# Redesigning a nanobody against an EthD domain-containing protein

The target, an EthD domain-containing protein from Pseudomonadota: MLKMTMLVRRLPSLDHDEFDRYWREAHGPLVTRLALPLRIRRYVQTTVDAGDPVQDALRQARGTLAVDFDGLGELWWDSLDDYRAVRSTPEGLAAVAEVTADERRFVDLSRSCLWFGIERPMIG

The starting nanobody: QVQLVESGGGLVQAGGTLKLSCAASGSIDDDYFLAWYRQAPGKQRELVASINPGGNTDYADSVKGRFTISKDNAENTLYLRMNSLKPEDTAVYYCKAFSIGEDGSIKYWGQGTQVTVSS

This is the structural model for those sequences.
Amino acid sequence: MLKMTMLVRRLPSLDHDEFDRYWREAHGPLVTRLALPLRIRRYVQTTVDAGDPVQDALRQARGTLAVDFDGLGELWWDSLDDYRAVRSTPEGLAAVAEVTADERRFVDLSRSCLWFGIERPMIG
Amino acid sequence: QVQLVESGGGLVQAGGTLKLSCAASGSIDDDYFLAWYRQAPGKQRELVASINPGGNTDYADSVKGRFTISKDNAENTLYLRMNSLKPEDTAVYYCKAFSIGEDGSIKYWGQGTQVTVSS
């Protein structure tokens, strides 16, 4: 399966609570309703729990950078061909347009990134 | 422009009940994300309870099971019913409304109402 991961940073005008509530309760349902014309097989949102003391201790012990992003969006398609096929239909094009327009309402795309990934299952 | 006005605060004994109201001077339609926040002296403002356009509610762990958020669309009013109040619930309580649309975000805050819980 093809997996796309997006590292998401919120618009500067939003605080974390506003971003999290909109992503979960407005954007998430929109993507879910359009999953069929988008050919999405799985969609997962992962938020950052900023200020968790266990997480902070782990980061300090490992010497990693502080988290400076707001979450990850992960989406799966059967294949790259299925992903590309979305843009071959009027319904797919309309769905892409709607989701991308909504994304601009709460995501700072200029400070976010996305990539296609190869999953290598090591446990499970 | 919408104004939010909180009321219903006051002094109450521990274990008591209060019901806060947040009246909106303009229409708050189903697209608004609504919440109660509180700020105790010397602390940061924290989210207490929220209700989203789809009707889903959420609560801070410290108030879960004791507080109930609700809204009345006909009255343009947001409520917070606070049961089993504790001294640590003492704070200024604020209501907030926000929406995010094609033209950007719109945010409104109330001026706050004091809640004091005596032991």

The site comprised target residues Ser13, Leu14 and Asp15 in a loop, and Asp17, Glu18, Arg21, Tyr22, Arg24, Glu25, Ala26 and Arg105 in helices. Numbering is sequential along each chain, rather than by an antibody scheme.

Plausible as they may be, all structures and binding effects here are predictions, not measurements. Each candidate was built on and compared with the best design so far, the incumbent.

## 1. Leu34→Gln/Ala35→Gly

Under Leu34→Gln/Ala35→Gly, the predicted interface became stronger. In CDR1, position 34 kept its backbone hydrogen bond to target Arg21, which position 35 still only grazed. Framework Tyr37 gained packing on target Asp17, while binder Ser50 and Asn56 lost theirs. These shifts did not clearly explain the gain. Both changes were carried forward.

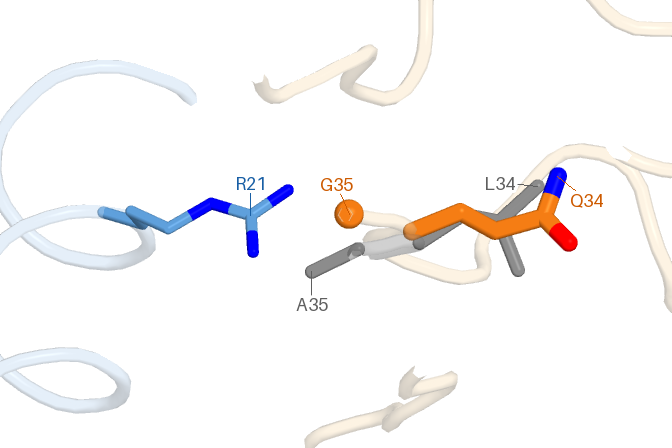
Leu34→Gln/Ala35→Gly near target Arg21, with old side chains gray, new ones orange and target residues blue. Only one of the repeated predictions is pictured each time, with dashes for its possible hydrogen bonds; a bond that most other predictions lack is treated as absent in the text.

## 2. Phe33→Tyr/Asn56→Ser

All told, the Phe33→Tyr/Asn56→Ser variant was predicted to bind more weakly. The CDR1 ring still lay against target Arg21 and Tyr22 but left Glu25, and the shorter serine in CDR2 lost asparagine's hydrogen bond to that glutamate. Loosening the hold on Glu25 may have outweighed new salt bridges elsewhere.

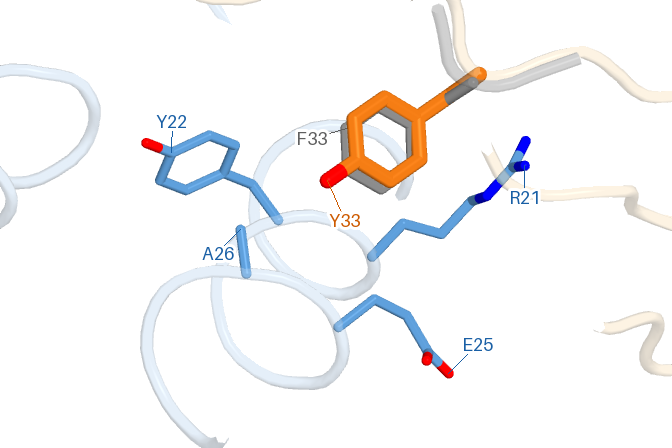
Phe33→Tyr with target Arg21, Tyr22, Glu25 and Ala26.

## 3. Ser50→Ala/Asp58→Trp/Glu102→Tyr

When Ser50→Ala/Asp58→Trp/Glu102→Tyr was introduced, predicted binding declined sharply. In CDR2, Asp58 had formed a salt bridge with target Arg24; Ser50 and CDR3's Glu102 had hardly reached the target. The variant could not be placed reliably, so no single change could be blamed.

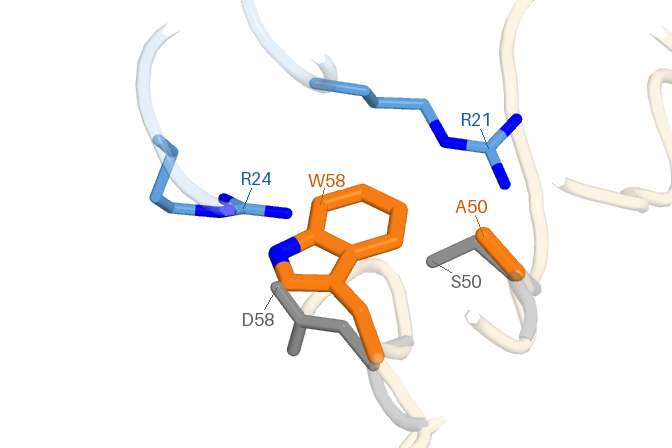
Asp58→Trp and Ser50→Ala laid onto the incumbent's pose, near target Arg21 and Arg24.

## 4. Lys96→Pro/Ser105→Asn

One would expect the Lys96→Pro/Ser105→Asn variant to bind far more weakly than the incumbent. No dependable pose emerged. CDR3's Lys96 had paired with target Asp15 and Glu18, whereas binder Ser105 was peripheral. Proline removes the charge and constrains the backbone, making it the likelier cause.

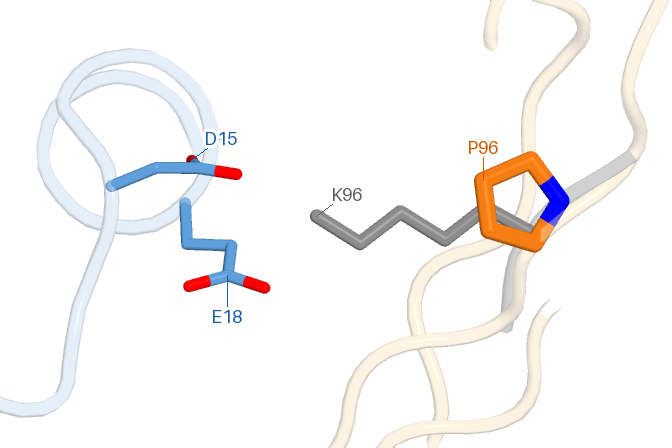
Lys96→Pro laid onto the incumbent's pose, near target Asp15 and Glu18.

## 5. Ile51→Pro/Glu102→Asp/Lys107→Gly

The Ile51→Pro/Glu102→Asp/Lys107→Gly combination badly hurt predicted binding, leaving the pose uncertain. Ile51's backbone had hydrogen-bonded to target Arg21, and proline could distort that stretch of CDR2. Glycine could replace neither Lys107's salt bridge to target Glu18 nor its hydrogen bond to the Ser13 backbone. Either might have mattered more than shortening the marginal Glu102.

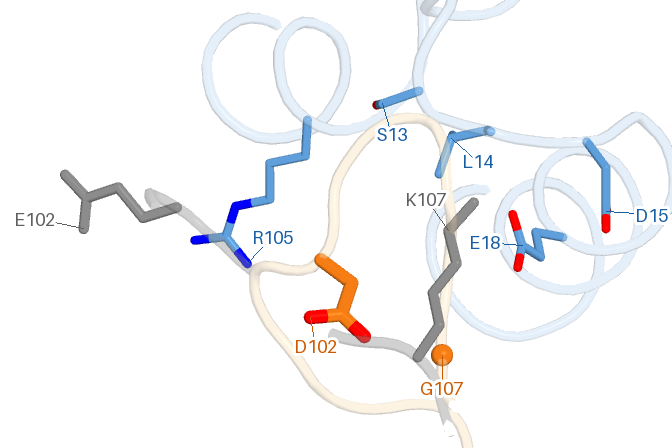
Lys107→Gly and Glu102→Asp laid onto the incumbent's pose, near target Ser13, Leu14, Asp15, Glu18 and Arg105.

## 6. Ile51→Ala/Phe98→Lys

Ile51→Ala/Phe98→Lys in the binder was expected to lower affinity greatly, and no convincing complex formed. CDR3's Phe98 had rested on target Glu18 and Arg21, whose long side chains offer carbon surfaces to a ring. Lysine lacks that flat face, while alanine at 51 may have weakened support for CDR2.

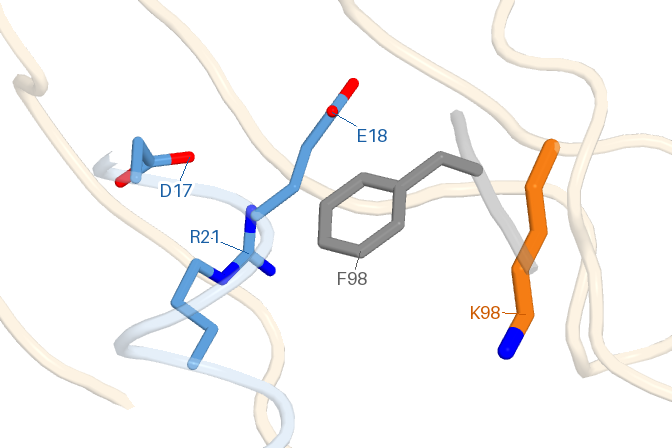
Phe98→Lys laid onto the incumbent's pose, near target Asp17, Glu18 and Arg21.

## 7. Asn52→Asp/Phe98→Gly

Under Asn52→Asp/Phe98→Gly, the modelled interface became much weaker, with no trustworthy placement. Glycine removed the ring at 98 altogether. CDR2's Asn52 had hydrogen-bonded to target Arg21 and packed on Glu25, so an aspartate there might also have been repelled by the glutamate.

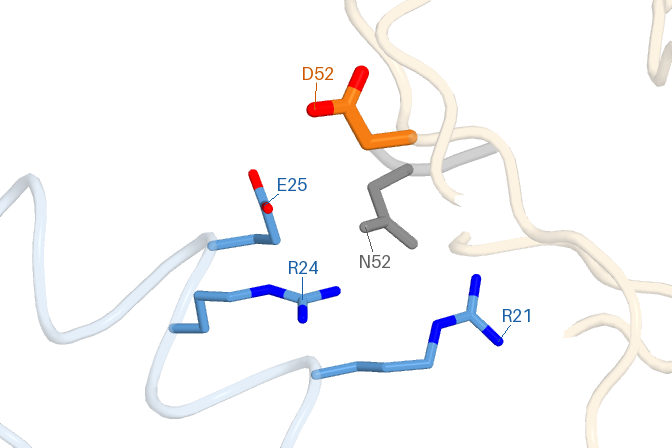
Asn52→Asp laid onto the incumbent's pose, near target Arg21, Arg24 and Glu25.

## 8. Phe33→Leu/Gly101→Ile

All told, the Phe33→Leu/Gly101→Ile variant was computed to bind far more weakly. Leucine retained target Arg21 and Tyr22 but not Glu25, and Ile101 made no lasting contact. Binder Ile51 lost its backbone hydrogen bond, and Lys96 its packing on target Glu18. Perhaps position 33 needed a ring, or CDR3 needed glycine's flexibility.

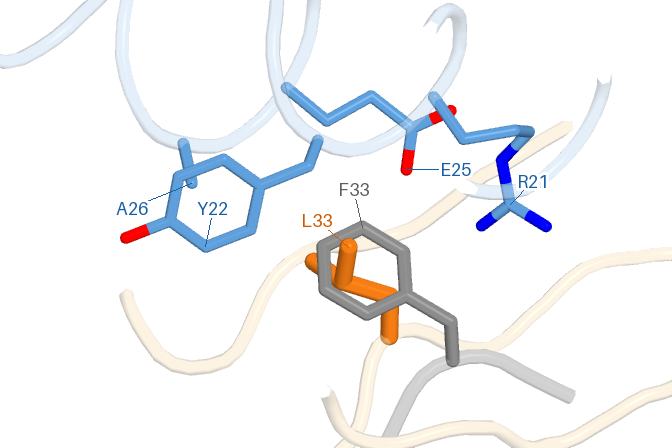
Phe33→Leu with target Arg21, Tyr22, Glu25 and Ala26.

## 9. Asp58→Tyr/Phe98→Ile

When Asp58→Tyr/Phe98→Ile entered the incumbent, predicted binding fell steeply and the pose became unreliable. Tyrosine could not form Asp58's salt bridge to target Arg24. Isoleucine kept position 98 hydrophobic, but a branched chain may substitute poorly for a ring against target Glu18 and Arg21.

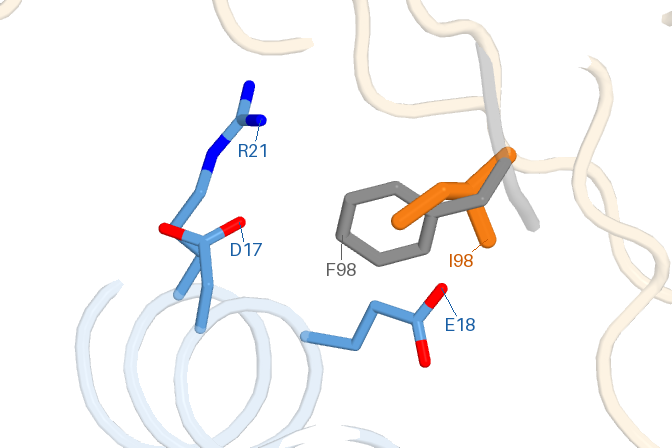
Phe98→Ile laid onto the incumbent's pose, near target Asp17, Glu18 and Arg21.

## 10. Phe33→Trp/Ser105→Leu

One would expect the Phe33→Trp/Ser105→Leu variant to bind more tightly. Tryptophan extended the ring's packing to target Ala26 and hydrogen-bonded to Glu25. In CDR3, leucine packed on target Leu14 and Glu18, where serine had made only glancing contact. The added coverage plausibly outweighed lost backbone hydrogen bonds to target Arg21 and Ser13. This became the incumbent.

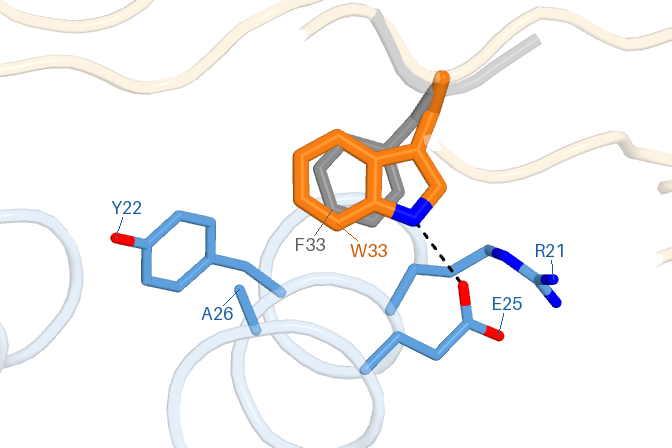
Phe33→Trp with target Arg21, Tyr22, Glu25 and Ala26.

## 11. Asp58→Glu/Lys96→Arg

The Asp58→Glu/Lys96→Arg pair hurt predicted binding severely. Asp58 had by now bridged target Arg21 and Arg24; glutamate kept only Arg24. Arg96 preserved lysine's salt bridges and added target Asp17, while binder Lys107 stopped packing on Glu18. The contacts hardly explained so large a drop, though preserving charge was evidently not enough.

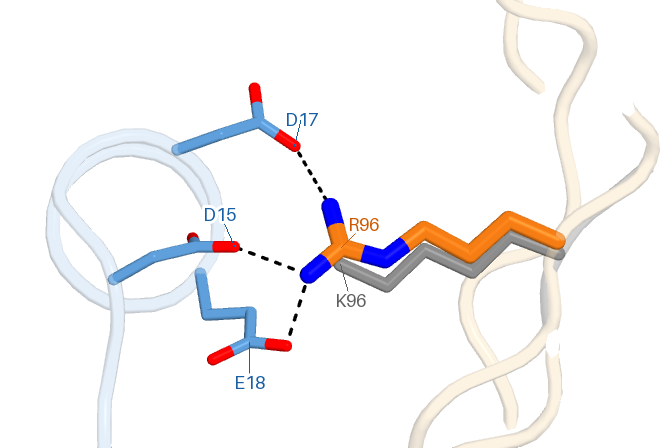
Lys96→Arg with target Asp15, Asp17 and Glu18.

## 12. Gln34→Met/Ser50→Asp

Gln34→Met/Ser50→Asp in the binder was expected to lower affinity. Asp50 replaced serine's hydrogen bond to target Arg21 with a salt bridge and packing, and neither residue at 34 touched the target consistently. The contacts did not account for the decline; an effect within the nanobody was possible.

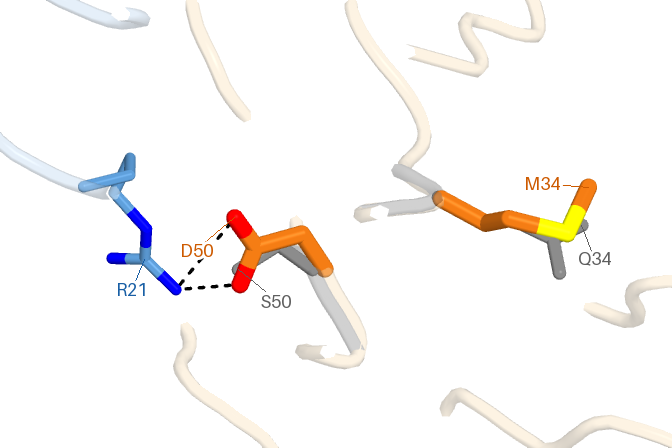
Ser50→Asp and Gln34→Met near target Arg21.

## 13. Lys96→Asn/Gly101→Glu

Under Lys96→Asn/Gly101→Glu, the predicted interface weakened. Short, neutral asparagine lost lysine's hold on target Asp15 and Glu18, the likeliest cause. Glu101 only brushed target Arg105, as glycine had, and supplied no compensating salt bridge.

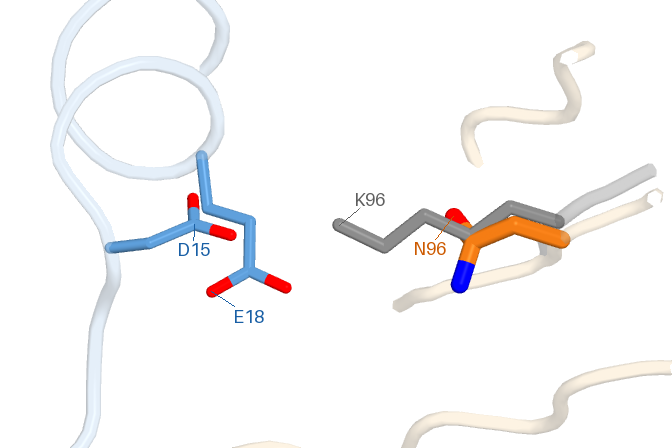
Lys96→Asn with target Asp15 and Glu18.

## 14. Trp33→Phe/Leu105→Ile

All told, the Trp33→Phe/Leu105→Ile variant was predicted to bind about as well as the incumbent, which stayed. Isoleucine covered target Leu14 and Glu18 as leucine had. Phenylalanine gave up target Glu25 and Ala26, while hydrogen bonds shifted around Arg21 and binder Lys96 gained a salt bridge to Asp17. Tryptophan's extra contacts therefore seemed dispensable here.

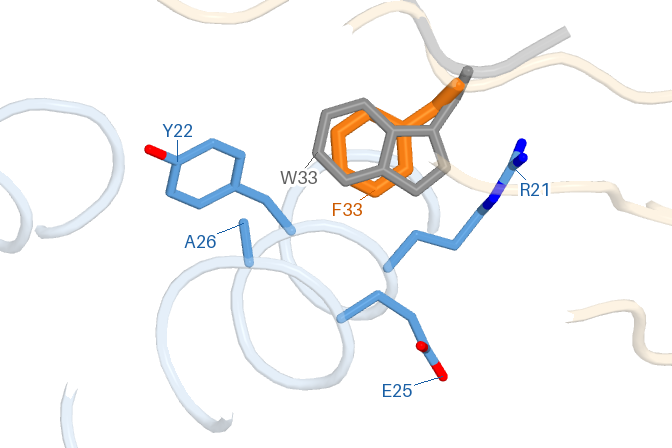
Trp33→Phe with target Arg21, Tyr22, Glu25 and Ala26.

## 15. Trp33→Phe/Ile100→Trp

When Trp33→Phe/Ile100→Trp was introduced, predicted binding declined. Phe33 again relinquished target Glu25 and Ala26. In CDR3, Trp100 kept isoleucine's packing on target Leu14, Tyr22 and Arg105 and added a hydrogen bond to the Arg105 backbone, but binder Asp58 lost its bridge to Arg24. Since Phe33 had been tolerated in candidate 14, bulk at 100 was the stronger suspect.

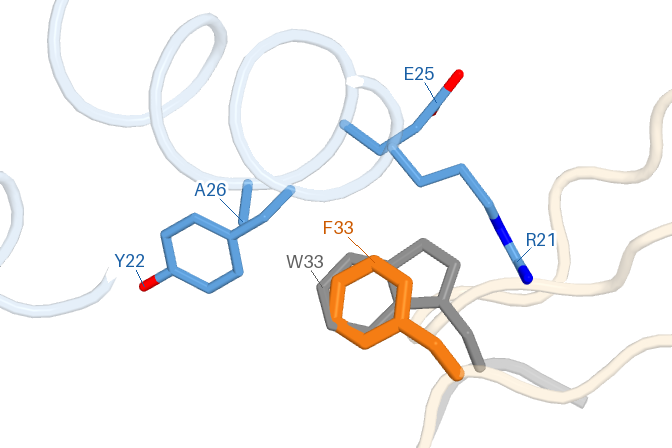
Trp33→Phe beside target Arg21, Tyr22, Glu25 and Ala26.

## 16. Ser50→Asp/Asp58→Trp/Lys107→Arg

One would expect the Ser50→Asp/Asp58→Trp/Lys107→Arg variant to bind more tightly. Asp50 formed a salt bridge with target Arg21, despite lying near the like-charged Glu25. Trp58 traded aspartate's salt bridges for packing on Arg21. Arg107 kept the bridge to target Glu18, added Asp15 and restored the hydrogen bond to the Ser13 backbone.

Asp50 and Trp58 had each appeared in losing candidates. Together they may have divided the work, one supplying charge and the other surface, although Arg107 could equally have driven the gain. All three were carried forward.

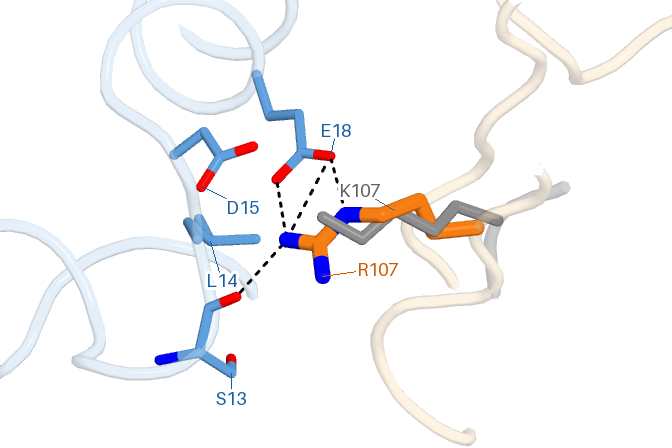
Lys107→Arg with target Ser13, Leu14, Asp15 and Glu18.

## 17. Ile100→Phe/Leu105→Asn

The Ile100→Phe/Leu105→Asn pair greatly hurt predicted binding and left the binder's position unresolved. Both original side chains had packed on target Leu14. A rigid ring at 100 may have fitted poorly, while polar asparagine probably could not replace leucine's hydrophobic cover.

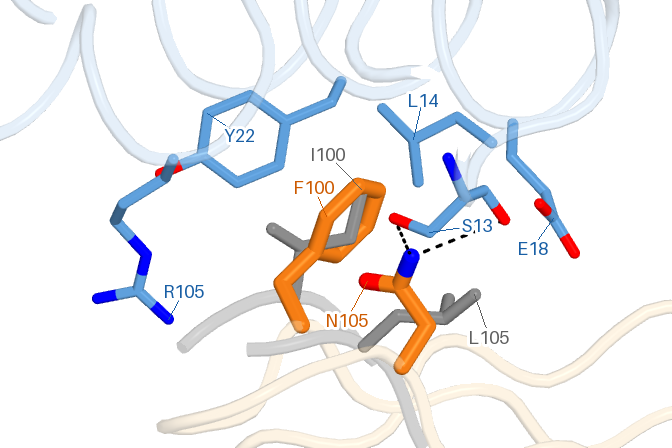
Ile100→Phe/Leu105→Asn with target Ser13, Leu14, Glu18, Tyr22 and Arg105.

## 18. Lys96→Arg/Phe98→Leu/Arg107→His

Lys96→Arg/Phe98→Leu/Arg107→His in the binder was expected to lower affinity drastically, and no credible pose was found. All three CDR3 positions had contacted target Glu18. Leucine removed the ring, and histidine, shorter and mostly neutral, was unlikely to sustain Arg107's salt bridges. Their separate contributions remained unknown.

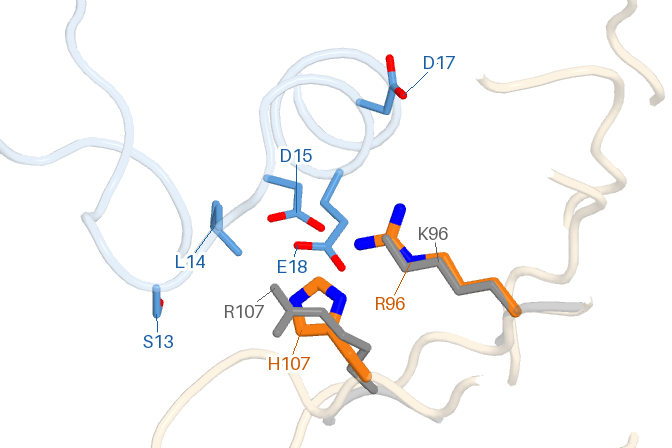
Arg107→His and Lys96→Arg laid onto the incumbent's pose, near target Ser13, Leu14, Asp15, Asp17 and Glu18.

## The resulting design

The best design was candidate 16: QVQLVESGGGLVQAGGTLKLSCAASGSIDDDYWQGWYRQAPGKQRELVADINPGGNTWYADSVKGRFTISKDNAENTLYLRMNSLKPEDTAVYYCKAFSIGEDGLIRYWGQGTQVTVSS

It carried Phe33→Trp/Leu34→Gln/Ala35→Gly/Ser50→Asp/Asp58→Trp/Ser105→Leu/Lys107→Arg. Its interface was modelled with confidence, and its predicted binding was far stronger than the starting nanobody's.

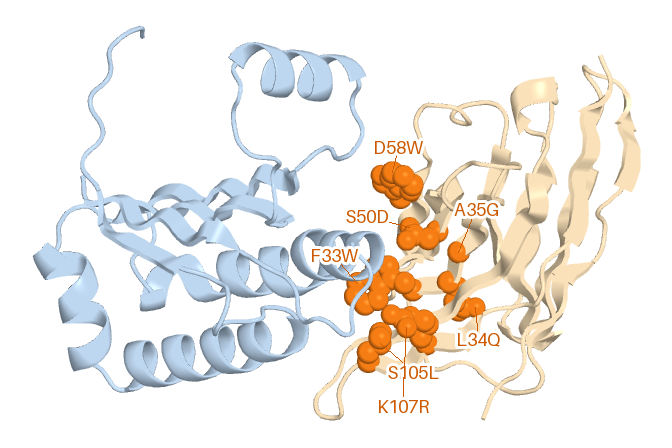
The whole final complex, target pale blue and binder pale orange, with side chains that differ from the start as orange spheres.

## What this target wants from a binder

Because changes always came in groups, these preferences are inferences. Around target Arg21, the predictions favored aromatic surfaces: Trp or Phe at binder position 33, Phe98, and Trp58 alongside the salt-bridging Asp50. Neutral Asn52 hydrogen-bonded to the neighboring target Glu25. At target Asp15 and Glu18, they favored long, positive side chains, with lysine at binder position 96 and arginine at 107. Over target Leu14, they favored aliphatic packing from binder Ile100 and from Leu or Ile at 105.

The predictions disfavored every candidate that replaced binder Phe98 or Lys96, even with a similar residue. They also argued against rings at 100, asparagine at 105, replacing Ile51 or Gly101, and removing the positive charge at 107.